Interviewer: What surface does this nanobody cover?

Designer: A patch of helices, strand and loops on a GNAT family acetyltransferase from Vibrio. All the structures and binding outcomes here are computed predictions, and none comes from an assay.

Interviewer: The target sequence is: MLIRTEAPADILFIKQLLSSIFSSSEEVSLVTTLRENGRRTLSLVACTDEGEKIGYIMFSPLIVNGEDSHWQVISLVCIDEQYRGQGLATQLVKEGLNSLIEFGYPGCVVADNSSFWQKLGFRHVTLDFSKKLQIFSFNEQPFPQGDLSFGDEFDGLALAQMR

The starting binder is: QVQLQESGGGLVQAGGSLRLSCAASGSIDDDFISGWYRQAPGKQRELLASIFWGGATYYADSVKDRFTISRDNAKNTVYLQINSLKPEDTAVYYCNSRFFDDDEGLQPYWGQGTQVTVSS

The two are predicted to dock like this:
């Protein structure tokens, strides 16, 4: 499997992938508006050795108190249904996190309580688990305090889609 | 069960260098995250450098430019090259490595520590 940075030629295949995985068009809209608004920090495509696009991840900035915190949100991560259960989502997330670390970002957040993230080293921000928020602090950098927002692009969505 | 063994510490003159090693025991084929820490007497343990799955590194400001973290995946060993040593670098140096466990996820393990003493 090859993991690489998204290129413009991938956009159609990414739309097809997202549409096949998710039951609504909101995920395609999220990805599209994040690109258009200049809030795509990083996006990666997973490909088979035969060149088939089977996975996607996008990162966008976390806003705290109305300002860019430089922490990154996993906006969406997905793997084609036929390729699930092989650890591919784990590989895609690891590669994305590694790239964020190389670029000097302080950490990453996801709005999901599933054990998948905990196994990757994400942890809950508070003892109130009704909030679906887990973080990975790179090199023990503190999580910013204040009013959190993923941005207007996320309005009306369940946060951090993973399929 | 994973165990970590640090080595390479010792007594060195100011301006000298050491290479610390942290070898993981067992059959470990998975990617892992590692970090080097130090603790001087009466002080809190501090993170010095980290290396992540794809080879990305982090360095604390106090040691960047002097310390280099690296990894040999074939030997499951993480190294810390510590150059231009100063008396204030005297401490016990610890490695921490995090390995994936199918049931428990990414789990931290600590070595026993290796003493570095820098004489003036």
């Amino acid at each position: 499997m090859l993991i690489r940075t998204e290129a413009p030629a991938d956009i159609l295949f990414i739309k097809q992938l997202l549409s096949s995985i998710f039951s609504s068009s909101e995920e395609v809209s999220l990805v599209t508006t994040l690109r258009e608004n200049g809030r795509r920090t990083l996006s990666l495509v997973a490909c088979t050795d035969e060149g088939e696009k089977i996975g996607y991840i996008m990162f966008s900035p976390l806003i705290v108190n109305g300002e860019d915190s430089h922490w990154q949100v996993i906006s969406l991560v997905c793997i084609d249904e036929q390729y699930r259960g092989q650890g591919l989502a784990t590989q895609l997330v690891k590669e994305g996190l590694n790239s964020l670390i190389e670029f000097g970002y302080p950490g990453c957040v996801v709005a999901d309580n599933s054990s998948f993230w905990q196994k990757l080293g994400f942890r809950h921000v508070t003892l109130d688990f009704s909030k679906k928020l887990q973080i990975f602090s790179f090199n023990e950098q503190p999580f910013p305090q204040g009013d959190l927002s993923f941005g207007d692009e996320f309005d009306g969505l369940a946060l951090a889609q993973m399929r | 069960q994973v165990q970590l063994q640090e080595s390479g510490g010792g007594l060195v003159q100011a301006g000298g260098s050491l290479r610390l090693s942290c070898a993981a025991s067992g059959s470990i084929d998975d990617d892992f995250i590692s970090g080097w820490y130090r603790q001087a007497p009466g002080k809190q343990r501090e993170l010095l450098a980290s290396i992540f799955w794809g080879g990305a590194t982090y360095y604390a400001d106090s040691v960047k430019d002097r310390f280099t973290i690296s990894r040999d995946n074939a030997k499951n060993t993480v190294y810390l090259q510590i150059n231009s040593l100063k008396p204030e670098d005297t401490a016990v140096y610890y490695c921490n490595s995090r390995f994936f466990d199918d049931d428990e996820g990414l789990q931290p393990y600590w070595g026993q520590g290796t003493q570095v003493t820098v004489s003036s």

Numbering runs sequentially along each chain, without an antibody scheme. How do the two meet?

Designer: The binder's CDR2 lies along the target helix from K94 to E102, its framework meets the target loop at N139 and E140, and CDR3 reaches target K119 to G121. This design is the reference until a mutant betters it.

Interviewer: Does G55Y push the predicted affinity up or down?

Designer: Down, a long way. G55 in CDR2 only grazes target N98, and the mutant has no reliable pose. I infer that this turn lacks room for a ring or needs glycine's flexibility.

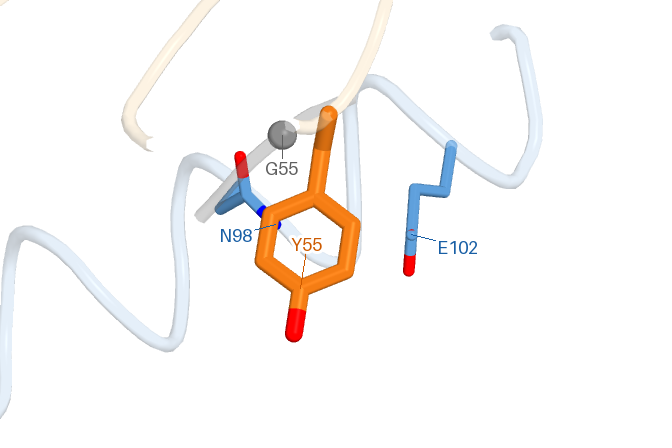
G55Y is overlaid on the reference pose near target N98 and E102, with the old side chain gray, the new orange and target residues blue. Throughout, dashed lines are the polar contacts of just the one model drawn; the text counts only contacts that most of the models share.

Interviewer: Say what W53F+G54S+A56S does to the interaction.

Designer: It is predicted to loosen it greatly. In the reference, W53 rests against target K94, L97 and F136, G54 skims target N98, and A56 hydrogen-bonds to N98 through its backbone. The mutant cannot be placed with confidence, so these CDR2 changes share suspicion.

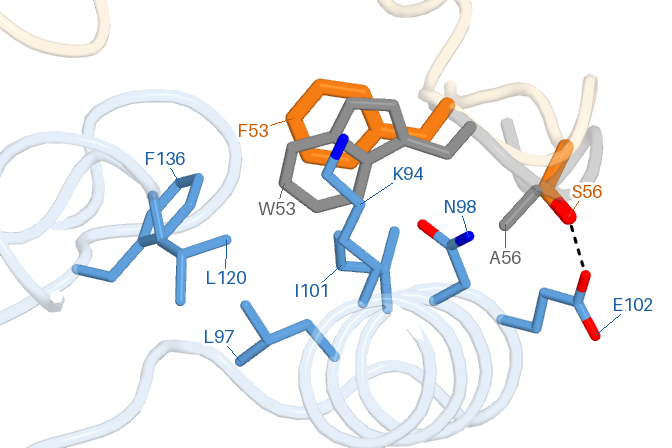
W53F and A56S are shown with target K94, L97, N98, I101, E102 and F136.

Interviewer: Does W53F+D102A improve binding?

Designer: No, predicted binding is worse. It shrinks the ring at 53 and alters a CDR3 residue whose backbone bonds to target K119. With no dependable pose, I cannot separate the two.

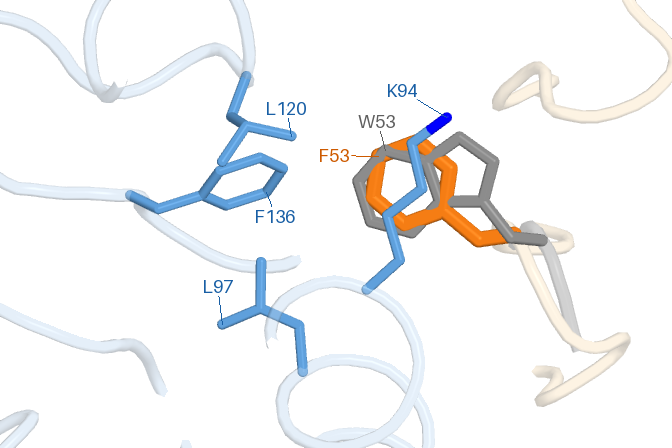
W53F is shown with target K94, L97, L120 and F136.

Interviewer: Is binding preserved, improved or reduced following F52M+D102Y+L106G?

Designer: Reduced, by prediction. F52 in CDR2 lies against target I101, while in CDR3 both D102 and L106 bond to target K119, and L106 covers target L120 and G121. Losing hydrophobic bulk may matter, but the new contacts are uncertain.

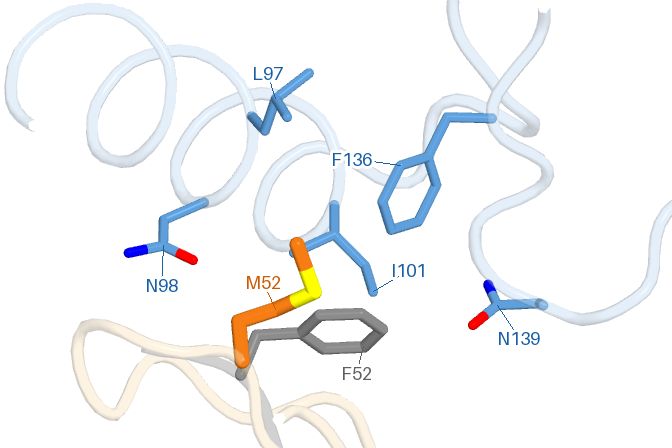
F52M is shown with target L97, N98, I101, F136 and N139.

Interviewer: Does I33Q weaken or strengthen the binder's grip?

Designer: It weakens the modelled grip. I33 in CDR1 only brushes target F136, and no clear pose emerges for the mutant, so the contacts explain little.

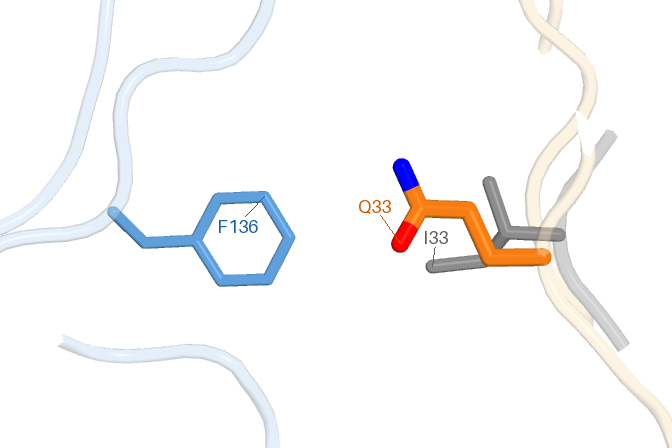
I33Q is shown beside target F136.

Interviewer: True or false: with S50A, the binder no longer binds as well as the reference.

Designer: True, it is expected to bind less well. S50 in CDR2 hydrogen-bonds to target N139. Alanine lacks the hydroxyl, a likely cause, although the mutant's pose is unresolved.

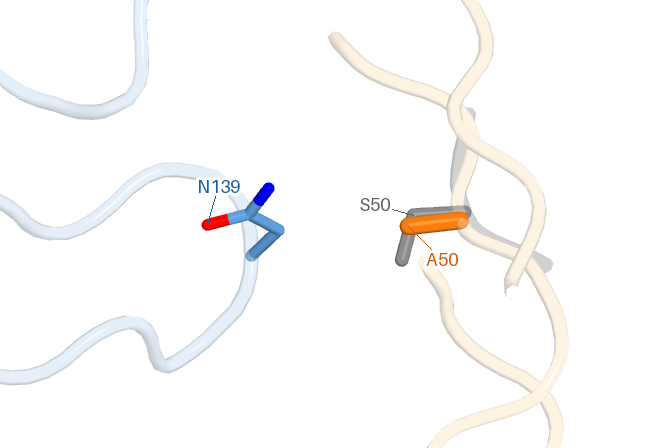
S50A is shown beside target N139.

Interviewer: Does affinity go up or down with S50N+L106I?

Designer: Down, as computed, with no trustworthy pose. Asparagine may be too long to reproduce serine's bond to target N139, or isoleucine's branching may fit poorly against target L120 and G121.

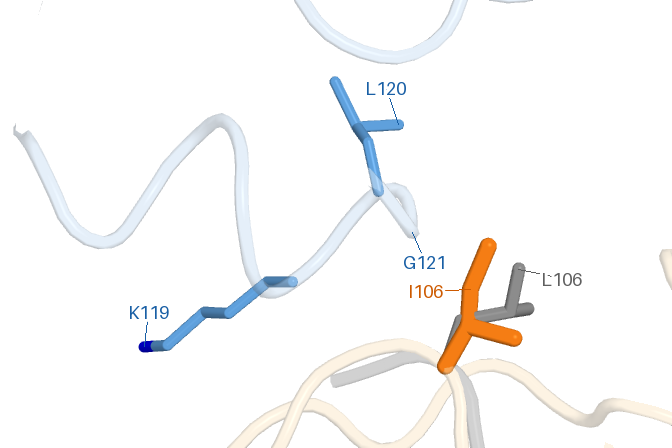
L106I is shown with target K119, L120 and G121.

Interviewer: What does W53F+G54S do to the interaction?

Designer: It loosens the predicted interaction, again leaving the pose uncertain. Phenylalanine may cover target K94 and L97 less fully, and serine may strain the turn beside target N98. Every mutant containing W53F so far fares worse, but none isolates it.

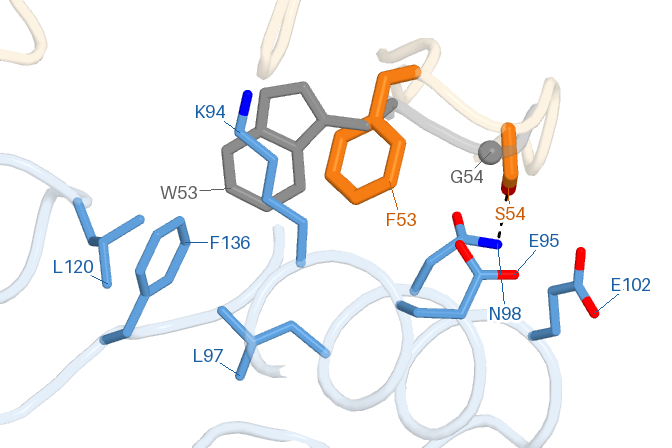
W53F+G54S is shown with target K94, L97, N98 and F136.

Interviewer: Does S34A+F52W+D102E improve binding?

Designer: Yes, predicted binding improves greatly, and this becomes the reference. Where F52 meets only target I101, W52 also reaches target F136, F138 and N139, hydrogen-bonding to the last. Position 34 in CDR1 has no stable contact either way, and binder E102 gives up the bond to target K119. Meanwhile W53 gains a bond to the backbone of target K94, and binder F100 shifts from target K119 to K94 and L120. Tryptophan's broad ring and NH donor plausibly suit this hydrophobic patch with its polar edge, but the credit belongs to the three changes together.

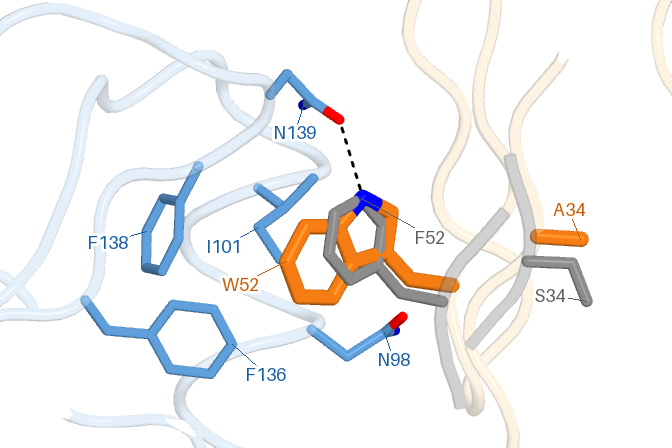
F52W and S34A are shown with target I101, F136, F138 and N139.

Interviewer: Is binding preserved, improved or reduced after W53Q+Y58F?

Designer: Sharply reduced in the prediction, with no reliable pose. Glutamine removes the ring lying on target K94 and L97, and phenylalanine removes the hydroxyl from a CDR2 residue resting on target N139. I suspect the lost ring, though either could matter.

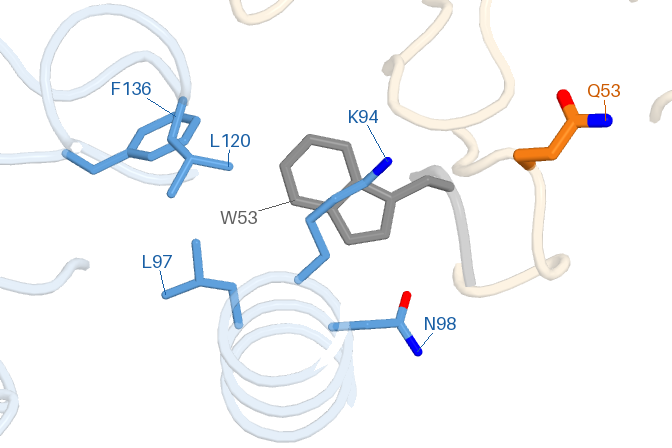
W53Q is overlaid on the reference pose near target K94, L97, N98, L120 and F136.

Interviewer: Does A56S alone weaken or strengthen the grip?

Designer: It weakens the computed grip. Alanine nestles against target I101 and E102, its backbone bonded to target N98. Serine hydrogen-bonds to N98 and still meets E102, but loses I101. Polar bonds apparently do not repay that small hydrophobic contact.

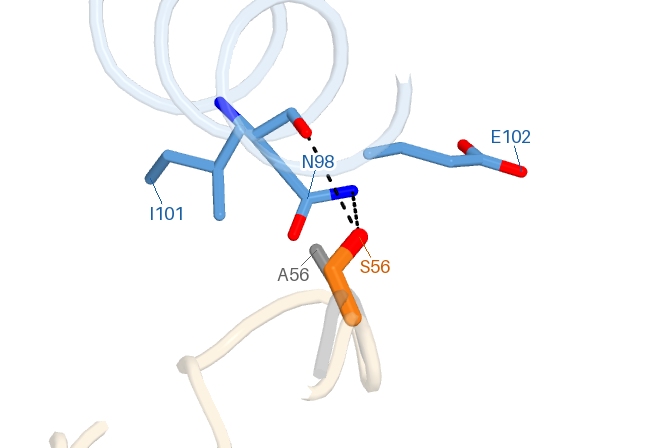
A56S is shown with target N98, I101 and E102.

Interviewer: True or false: with G105W, the binder no longer binds as well as the reference.

Designer: False; it is predicted to bind better, and becomes the reference. Glycine at this CDR3 position hardly reaches target K119, whereas tryptophan lies against target Q118 and K119, whose long side chains offer a ring some nonpolar surface. That seems to outweigh losing W53's bond to target K94 and L106's contact with target G121.

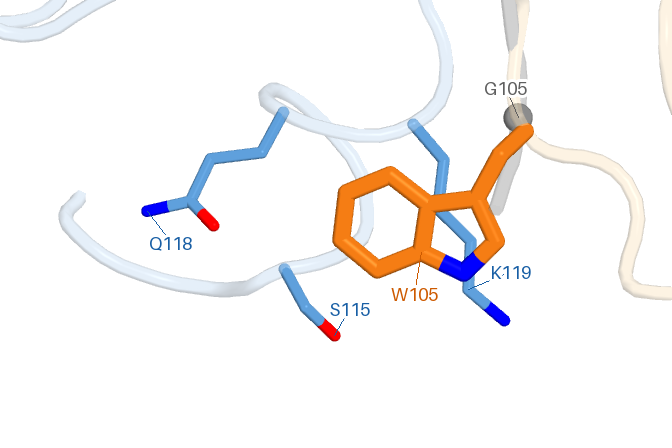
G105W is shown with target S115, Q118 and K119.

Interviewer: In your view, does E104P push affinity up or down?

Designer: Far down, by prediction. E104 only grazes target K119. Proline packs against it, and W53 regains its bond to target K94, but W105 loses K119, and L106 loses both its backbone bond to K119 and its contact with target L120. The rigid proline probably bends CDR3 out of register.

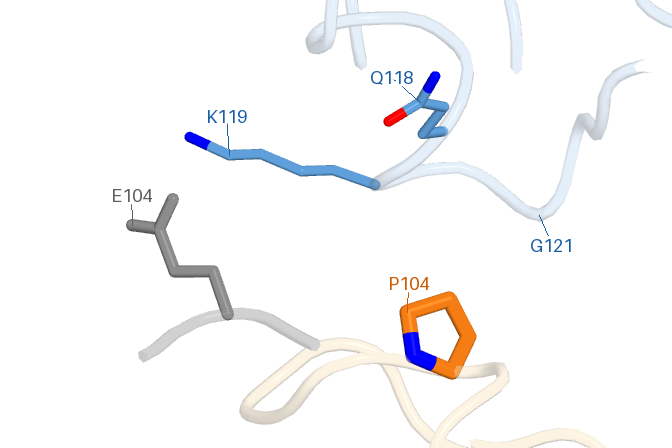
E104P is shown with target Q118, K119 and G121, with the old binder overlaid on the new pose.

Interviewer: Say what D29S+F32Y does to the interaction.

Designer: It tightens the modelled interaction, giving a new reference. Neither CDR1 position holds a steady target contact before or after. Elsewhere, W53 recovers its bond to target K94, the G55 backbone bonds to target N98, and W105 reaches target S115. The effect may be indirect, through loop shape, but the contacts do not show how.

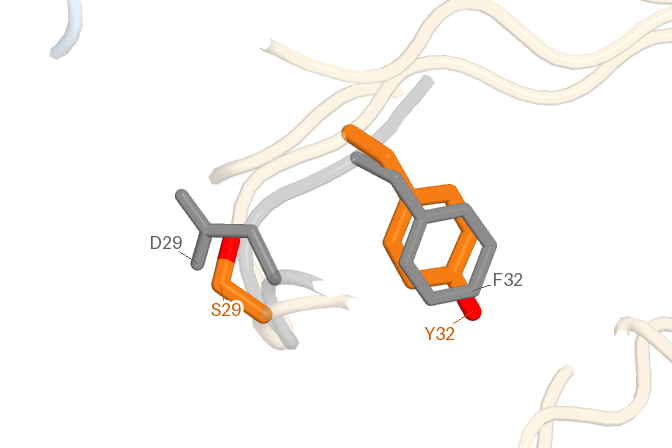
D29S+F32Y is shown, with no target residue close enough to draw.

Interviewer: Does A56R improve binding?

Designer: No, predicted binding is much worse. Arginine forms a salt bridge with target E102 but loses alanine's contact with target I101. The backbone bonds from binder positions 54, 55 and 56 to target N98 disappear, as does W53's bond to target K94. Its bulk probably pries the turn away from the helix.

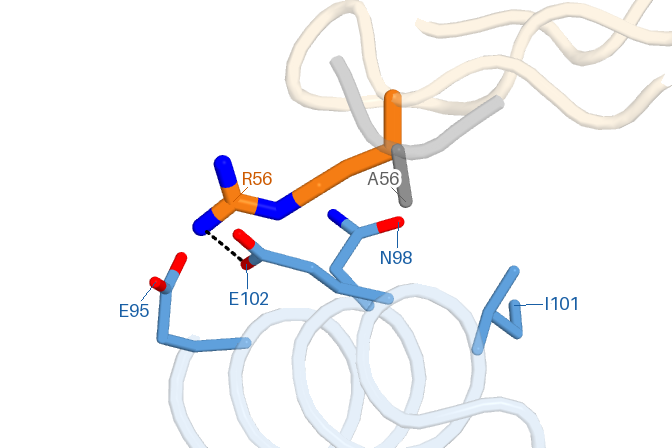
A56R is shown with target E95, N98, I101 and E102.

Interviewer: Is binding preserved, improved or reduced following W105G?

Designer: Reduced, as computed. Packing against target S115, Q118 and K119 dwindles to a slight touch on K119, although W53 picks up target F136 and L106 regains target G121. This reversal supports the value of the ring, so W105 stays.

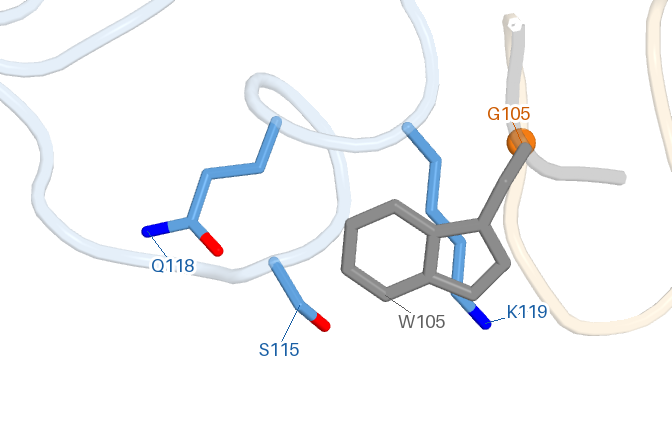
W105G is shown with target S115, Q118 and K119.

Interviewer: Which design is best overall?

Designer: The one carrying D29S+F32Y+S34A+F52W+D102E+G105W. It is predicted to bind far better than the start, with a confidently modelled interface. Its sequence is: QVQLQESGGGLVQAGGSLRLSCAASGSISDDYIAGWYRQAPGKQRELLASIWWGGATYYADSVKDRFTISRDNAKNTVYLQINSLKPEDTAVYYCNSRFFDEDEWLQPYWGQGTQVTVSS

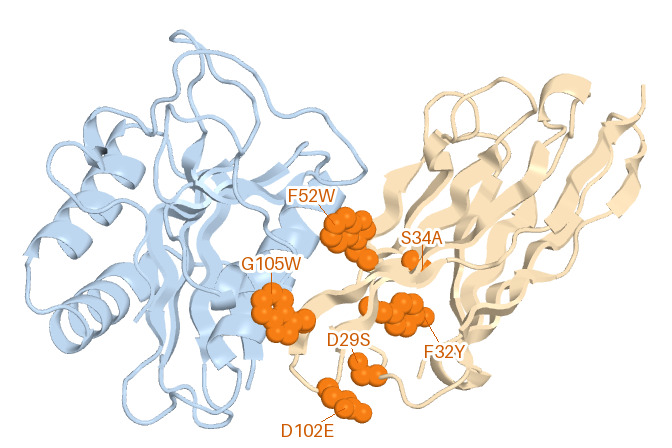
The whole final complex is shown with the target pale blue, the binder pale orange and side chains that differ from the start as orange spheres.

Interviewer: What does this target want from a binder?

Designer: The predictions favor large aromatic side chains at three binder positions: W52 against target I101, F136, F138 and N139, W53 against target K94 and L97, and W105 against target S115, Q118 and K119. Only W105 is supported by single changes. They also favor a compact G54, G55, A56 turn, whose backbone bonds to target N98 while the alanine meets target I101.

Around these, the preferred design keeps a small hydroxyl at S50 for target N139, with L47 and Y58 packed alongside, Y37 bonded to target E140, and D31 in a salt bridge with target K94. Hydrophobic F100 and L106 cover target L120, and the L106 backbone pairs with that of target K119. In CDR1, the predictions favor keeping I33 and taking S29 and Y32 together.

They disfavor bulk at 55, polar or long side chains at 56, proline at 104 and, less certainly, anything smaller than tryptophan at 53. On this surface, an added hydrogen bond or salt bridge appears a poor trade when it disturbs close packing and backbone bonds.